User: What is the target, and where does the binder sit on it?

Reply: It is a head-tail connector protein from Aeromonas, possibly just one domain of it. The site spans several strands and nearby loops, mixing hydrophobic and charged side chains.

User: The binder is a 68-residue minibinder, and these are the sequences.

Target: MYQNNIEYRISNRDTSKVDDIIPNDLLREHLVLEDDDSTLLNMYKNAAIDAAERFMNRAVLPTFIALSTYQKTFRLPYGGTSIESATDEMGNSVDYRMNEVTKIVTITGNDVVFPVIMMVNCSFEPIPPSIVHGLCIYVASAYQNRESSVLGISATEISLNHQAIFQQYRLPNSVGGLRE

Starting design: SEEEIAEEADALWDKLDEGENGGLSMDELSAILRRAADLIKASKDEKLRRRIMRLRRKAFDAMAKKNQ

Modelled complex:
């Protein structure tokens, strides 16, 4: 019997990076943009990113999370890339090492009192062009079919048509078996 | 000073309990979480330390409720 004892909470998503991820110049390769559509376009950009993040279980926008772990060894969830701080239940800083390729973390200190809470930065390093392309296709499709999106097709349903692009980057569910 | 630690911990508890009028932002919850760790480390009183540990857990759990 085993238990996956890692939880995380999204603290802050950097929404100021939306246009850096999906620049209008790139969108213009897919559609003709009208001058006064900036608010609507931003709405579709955010919807595309939201859908991709939910599907992949990882950050597309740079995101700060808090995680709690009872495990000494684990992979950073949600596409975590760096640890800002790690403190145990007694408030003490915790020693750890991290494999920079796999993002597997091992807590190495003696006398650590679990759970350990870590503050973690999440993002792609860097964002793959295929992800950017899939986001642009989502936005272009939603923009061109905006009557359908308003009347009966949600942004989430539109993103499901592009799942094949995002599937390659999908993180496995880190929650393993259940234990009483 | 243990008295100053207790006063700050009580203020953080009150803030967390009174967050009903729109709640606390995720940044505010994260700040409470980090400050609680500092107070636990600073305190030598086991009863106070355990109270702050409960505060830290409550702040962490509350972050999930603010994801909307």
């Amino acid at each position: 019997m085993y238990q996956n004892n890692i939880e995380y909470r999204i603290s802050n998503r950097d929404t100021s990076k939306v246009d850096d991820i999906i620049p209008n110049d790139l969108l213009r390769e897919h559609l003709v943009l009208e001058d006064d559509d900036s608010t609507l376009l931003n709405m579709y950009k955010n919807a595309a990113i939201d859908a991709a993040e939910r599907f992949m279980n990882r950050a597309v926008l740079p995101t700060f999370i808090a995680l709690s772990t009872y495990q000494k060894t684990f992979r950073l969830p949600y596409g975590g890339t760096s640890i800002e701080s790690a403190t145990d239940e007694m408030g003490n800083s915790v020693d750890y090492r991290m494999n920079e390729v796999t993002k597997i973390v091992t807590i190495t200190g003696n006398d650590v009192v679990f759970p350990v809470i870590m503050m973690v930065n999440c993002s792609f390093e860097p964002i793959p062009p295929s992800i950017v392309h899939g986001l642009c296709i989502y936005v272009a499709s939603a923009y061109q079919n905006r009557e359908s999106s308003v009347l009966g097709i949600s942004a989430t349903e539109i993103s499901l048509n592009h799942q094949a692009i995002f599937q390659q980057y999908r993180l496995p569910n880190s929650v393993g078996g259940l234990r009483e | 000073s243990e008295e100053e630690i207790a006063e700050e911990a009580d203020a953080l508890w009150d803030k967390l309990d009174e967050g009903e009028n729109g709640g606390l932002s995720m940044d505010e919850l994260s700040a409470i979480l980090r400050r609680a760790a500092d107070l636990i480390k600073a305190s030598k009183d086991e009863k106070l330390r355990r109270r702050i540990m409960r505060l830290r857990r409550k702040a962490f759990d509350a972050m999930a409720k603010k994801n909307q």

How do they meet?

Reply: The binder uses helices 2 and 3. Its Phe60 lies against target strand residues Glu7, Arg9, Ala66, Leu67 and Ser68, while its Arg56 reaches target Thr87, Asp88, Glu89 and Ile117. Binder Ile40, Lys41 and Arg49 touch the target loop at Met90 and Gly91. All structures and binding effects here come from computation, not measurement.

User: What does Arg49→Lys + Phe60→Trp do to the binder?

Reply: This candidate ranks worse than the start. Arg49 touched target Met90 and Phe60 lay across the strands, but now no reliable pose emerges. Lysine keeps the charge, so the bulkier tryptophan is the likelier problem, though the two are not separated.

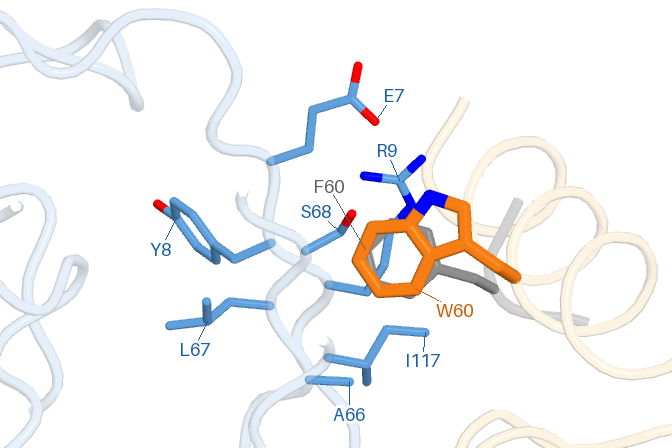
Phe60→Trp near target Glu7, Arg9, Ala66 and Ser68, with the old side chain gray, the new one orange and target residues blue. In every panel, a dashed line is a polar contact in that particular model; only those that persist from model to model count as bonds in the text.

User: And Leu33→Ile + Lys58→Ala?

Reply: Predicted binding is improved, making this the best design so far, on which the next candidate builds. Leu33 only grazed target Ala66 and Ile117, whereas Ile33 settles against Ile117 and Met119. Branching nearer the backbone may suit that hydrophobic patch. Position 58 has no lasting contact either way, but could contribute indirectly.

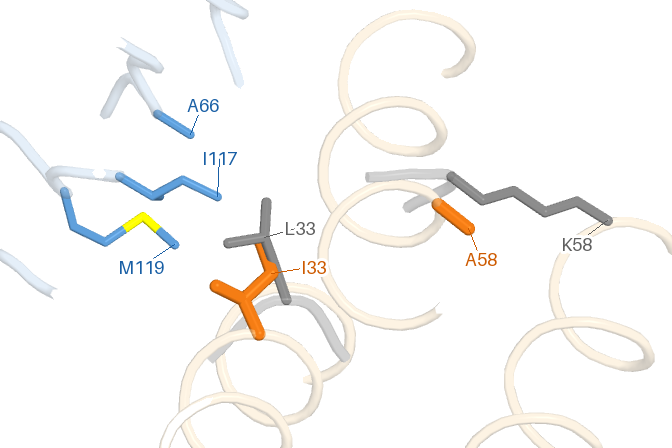
Leu33→Ile + Lys58→Ala, with target Ala66, Ile117 and Met119.

User: How about Arg49→Tyr + Arg57→Lys + Asn67→Arg?

Reply: It ranks far worse and is dropped. Arg57 had a salt bridge to target Glu7 and a hydrogen bond to Ser68, despite nearby positive Arg9. Shorter lysine may not manage both. Arg49 touched target Met90, and Asn67 had no regular partner. With no trustworthy pose, the cause stays open.

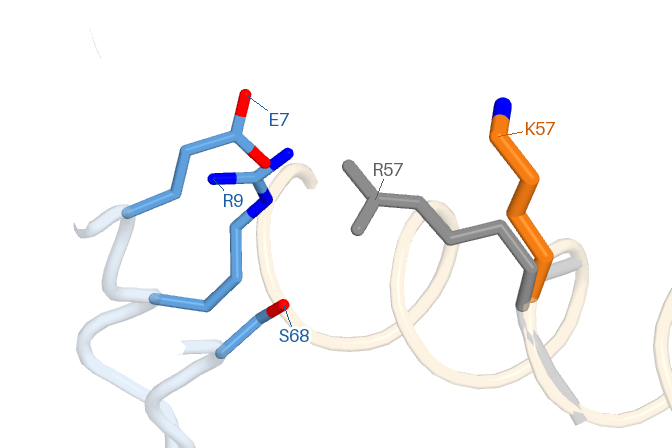
Arg57→Lys overlaid on the earlier pose, with target Glu7, Arg9 and Ser68.

User: What happens with Arg49→Glu + Arg56→Leu?

Reply: The pair is predicted to be deleterious and is not kept. Arg56 hydrogen-bonded to target Thr87 and the backbone of Thr87 and Asp88, and paired with Glu89. Leucine can do none of that, and meets target Ala66 and Met119 in a different pose. Glu49 also loses target Met90.

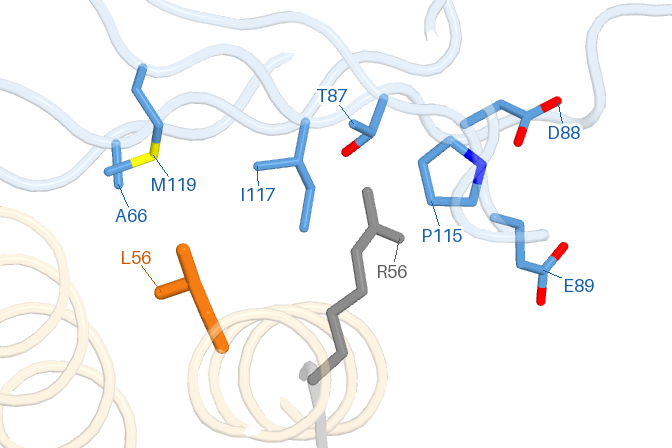
Arg56→Leu, with target Ala66, Thr87, Asp88, Glu89 and Met119.

User: And Ile40→Ser + Arg56→Pro + Phe60→Met?

Reply: The modelled interface deteriorates sharply, and the pose changes. Ser40 lets go of target Met90, Pro56 trades arginine's polar network for a contact with Met119, and Met60 keeps Arg9, Ala66 and Leu67 but loses Glu7 and Ser68. Proline may also distort helix 3.

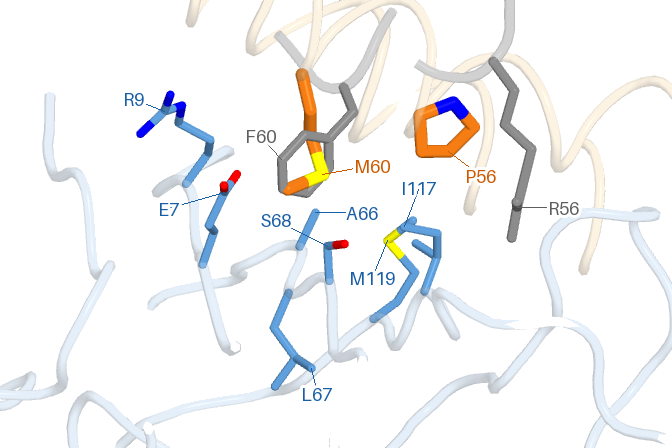
Phe60→Met + Arg56→Pro, with target Arg9, Ala66, Leu67 and Met119.

User: What about Asp27→Glu + Ser30→Val + Met53→Ile?

Reply: These are expected to enhance affinity, and all three enter the best design so far. Ser30 hardly reached target Met119, while Val30 rests on both Phe64 and Met119, plausibly a better hydrophobic match. The longer Glu27 reaches target Asn12, and Ile53 keeps Glu89 but gives up Met90. Binder Arg34 gains a salt bridge to target Glu84 as Arg56 loses its own to Glu89. The credit belongs to the set.

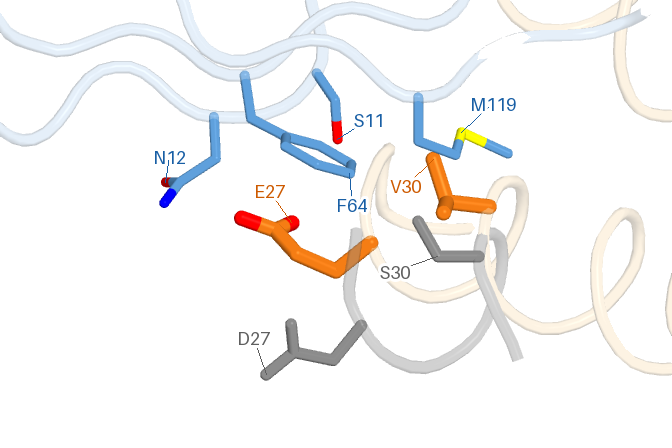
Ser30→Val + Asp27→Glu, with target Asn12, Phe64 and Met119.

User: How does Arg57→Lys + Met63→Trp fare?

Reply: Predicted binding is greatly reduced, with no dependable pose. Flexible Met63 fitted against target Arg9, Ser11 and Ala66, where a rigid double ring may lack room. Arg57's links to target Glu7 and Ser68 are also at stake.

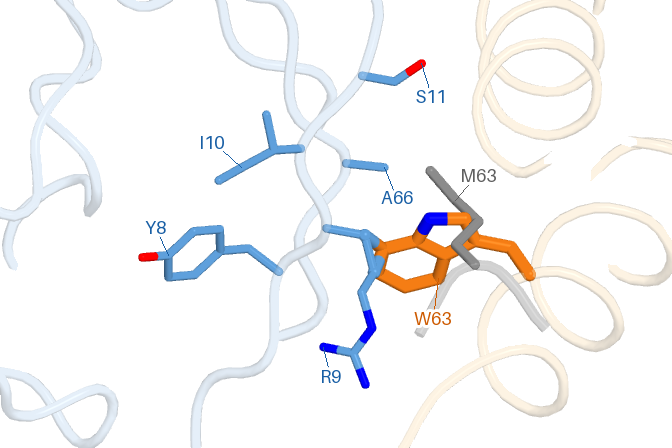
Met63→Trp, with target Arg9, Ser11 and Ala66.

User: And Glu27→Gln + Val30→Leu + Phe60→Asp?

Reply: That ranks much worse, and its placement is uncertain. Aspartate replaces Phe60's broad ring with a small charge, probably a poor match for target Ala66 and Leu67. Glu27's contact with target Asn12 and Val30's with Phe64 and Met119 may suffer too.

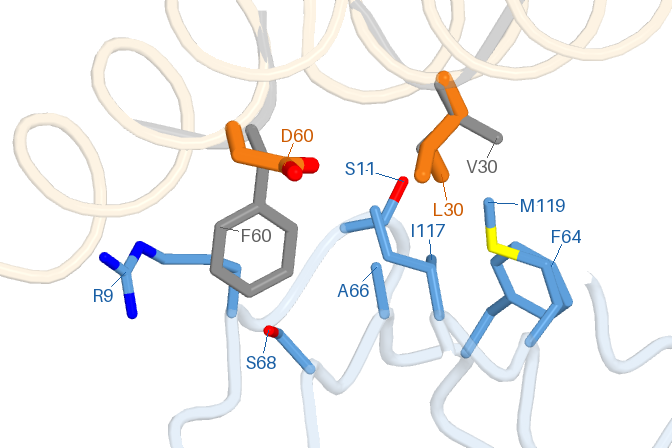
Phe60→Asp + Val30→Leu overlaid on the earlier pose, with target Arg9, Phe64, Ala66 and Met119.

User: What comes of Ala37→Gly + Lys41→Tyr + Phe60→Met?

Reply: The combination is predicted to be strongly deleterious, and yields no convincing pose. Ala37 touched target Thr87, Lys41 touched Gly91, and Phe60 covered the strands. Glycine may loosen helix 2 and methionine lacks a flat ring, but neither effect is isolated.

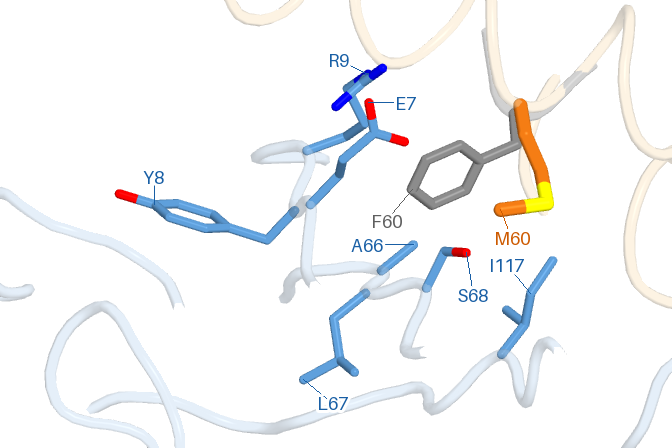
Phe60→Met overlaid on the earlier pose, with target Glu7, Arg9, Ala66 and Ser68.

User: What about Met26→Gln + Arg34→Phe + Ile40→Arg?

Reply: A large drop in affinity is expected. Met26 lay on target Ser11, Arg34 paired with Glu84, and Ile40 rested on Met90 and Gly91. Making two hydrophobic contacts polar while removing a salt bridge could explain it, though no clear pose is available to check.

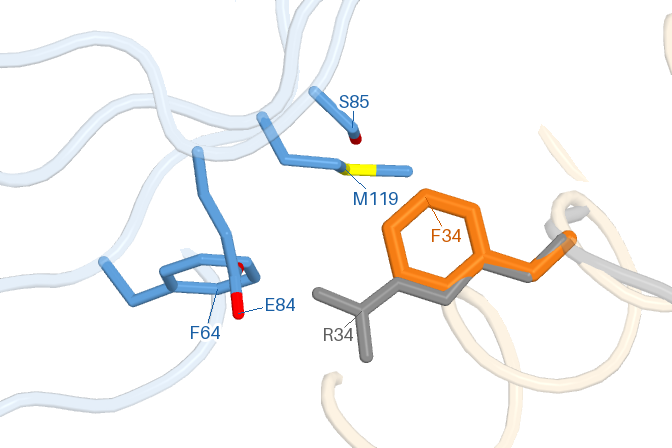
Arg34→Phe overlaid on the earlier pose, with target Phe64, Glu84 and Met119.

User: And Arg49→Lys + Ala62→Leu + Ala64→Gly?

Reply: The modelled interface improves, so this becomes the best design so far. Lys49 keeps target Met90, position 62 stays out of contact, and Gly64 only brushes target Arg9, where alanine rested. The gains appear elsewhere: binder Phe60 forms a backbone hydrogen bond with target Arg9, Asn67 bonds to the Ile10 backbone, and Arg34 reaches Met119. Losing a methyl group may let helix 3 settle closer, though that is an inference.

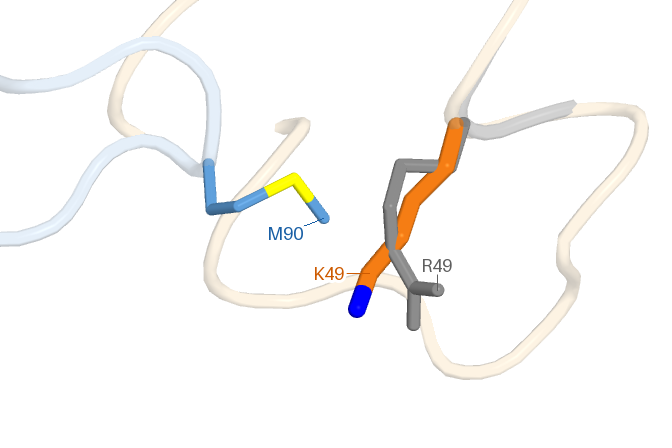
Arg49→Lys, with target Met90.

User: How about Glu27→Asp + Lys49→Gln + Phe60→Leu?

Reply: Predicted binding is essentially unchanged, and the best design so far stays. Leu60 covers less than phenylalanine, touching target Arg9 and Ile117, and Gln49 only skims Met90. Binder Ile33, Arg34 and Arg56 each lose a contact. In possible compensation, Asp27 hydrogen-bonds to target Asn12, which Glu27 by now only grazed, and binder Asn67 meets target Arg9.

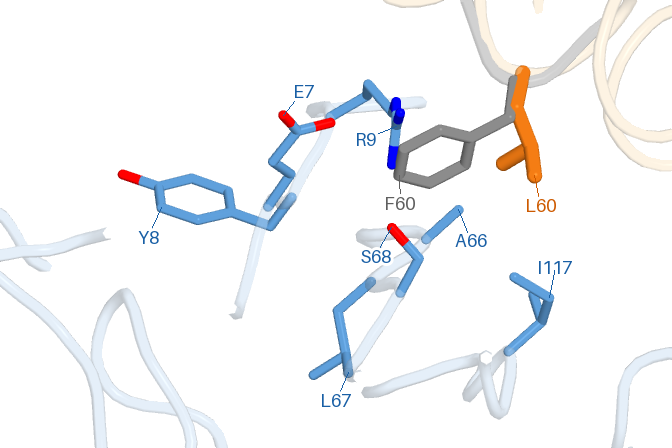
Phe60→Leu, with target Arg9, Ala66 and Ile117.

User: What does Arg56→Ala + Arg57→Lys do?

Reply: It ranks far worse, without a credible pose. Alanine cannot supply Arg56's hydrogen bonds to target Thr87 and Asp88, or its reach to Ile117. Arg57 has no persistent contact at this stage, which points toward position 56, although every candidate with Lys57 has fared badly.

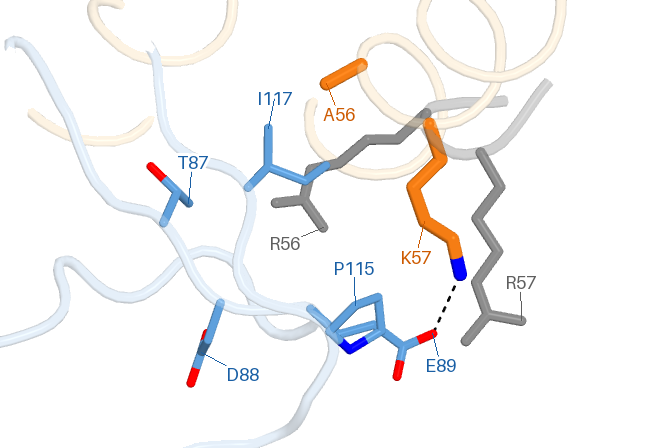
Arg56→Ala + Arg57→Lys, with target Thr87, Asp88 and Ile117.

User: And Arg56→Glu + Phe60→Gly + Asn67→Leu?

Reply: Predicted binding is severely reduced, and no pose is well supported. Glu56 puts a negative charge near target Asp88 and Glu89, Gly60 removes the ring from the strands, and Leu67 has no side-chain amide to bond with the target's Ile10 backbone. Any of these might matter.

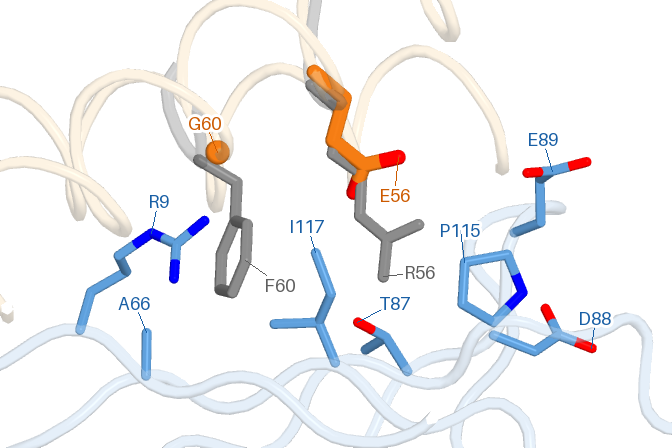
Phe60→Gly + Arg56→Glu overlaid on the earlier pose, with target Arg9, Ala66, Asp88 and Glu89.

User: What about Met26→Val + Lys41→Asn + Arg56→Tyr?

Reply: These are expected to reduce affinity greatly, leaving the pose unresolved. Tyrosine's single hydroxyl probably cannot replace arginine's several bonds to target Thr87 and Asp88. The shorter Val26 and Asn41 may also fall short of target Ser11 and Gly91.

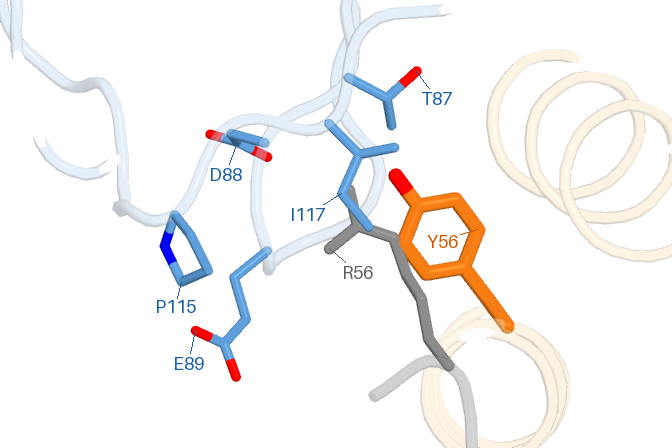
Arg56→Tyr, with target Thr87, Asp88 and Ile117.

User: And Ile32→Met + Arg34→Gln + Arg51→Tyr?

Reply: The set is predicted to be neutral and is not carried forward. Gln34 gives up the salt bridge to target Glu84 but still touches Met119, suggesting the bridge is dispensable. Positions 32 and 51 stay clear of the target before and after.

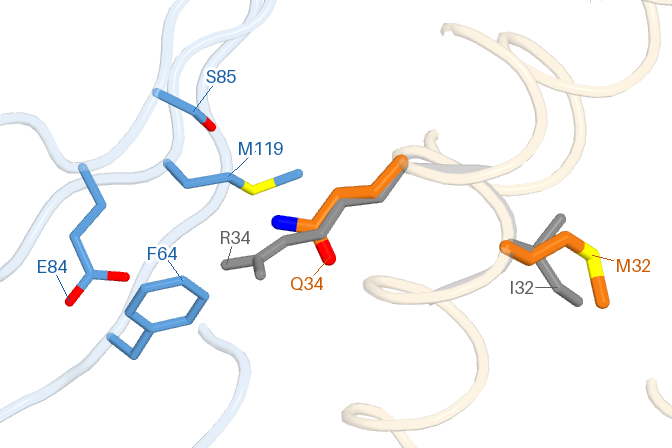
Arg34→Gln + Ile32→Met, with target Glu84 and Met119.

User: How does Met63→Trp + Gly64→Tyr fare?

Reply: The modelled interface deteriorates drastically, and no firm pose remains. Met63 lay against target Arg9, Ser11 and Ala66, with Gly64 just skimming Arg9. Two large rings there probably hold helix 3 away from the strand.

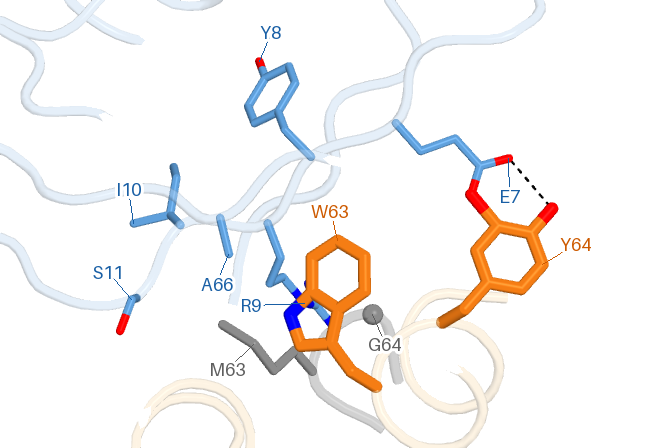
Met63→Trp + Gly64→Tyr, with target Arg9, Ser11 and Ala66.

User: Which design is best overall?

Reply: The one carrying Asp27→Glu + Ser30→Val + Leu33→Ile + Arg49→Lys + Met53→Ile + Lys58→Ala + Ala62→Leu + Ala64→Gly. It ranks far better than the start, with a confidently predicted interface.

Its sequence is: SEEEIAEEADALWDKLDEGENGGLSMEELVAIIRRAADLIKASKDEKLKRRIIRLRRAAFDLMGKKNQ

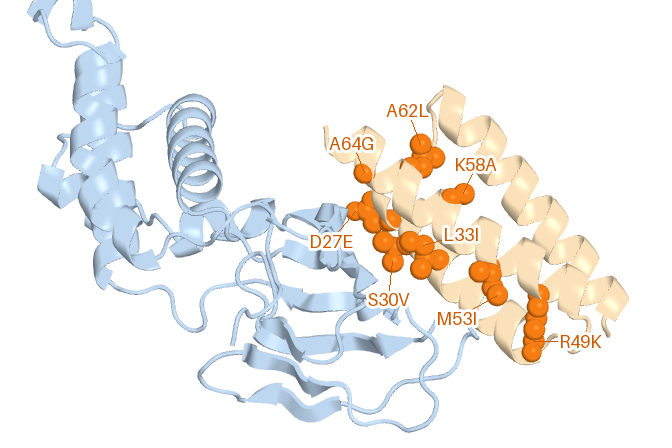
The whole final complex, with the target pale blue, the binder pale orange and side chains that differ from the start as orange spheres.

User: So what does this target want from a binder?

Reply: The predictions favor arginine at binder position 56, bonding to target Thr87 and Asp88, and a medium-sized hydrophobic residue at 60, over target Arg9 and Ala66. Phenylalanine covers most there, while leucine is tolerated in one combination. They favor compact, branched Val30 and Ile33 on the target's Phe64, Ile117 and Met119 patch, with binder Ile40 and Lys49 against Met90. Along the target strand from Arg9 to Ser11, they favor flexible Met63, a tiny residue at 64 and hydrogen-bonding Asn67. Binder positions 27 and 34 accept some polar alternatives.

They disfavor replacing Arg56, putting tryptophan, methionine, aspartate or glycine at 60, lysine at 57, and bulky rings at 63 and 64. Because substitutions always come in groups, each single-position preference remains an inference.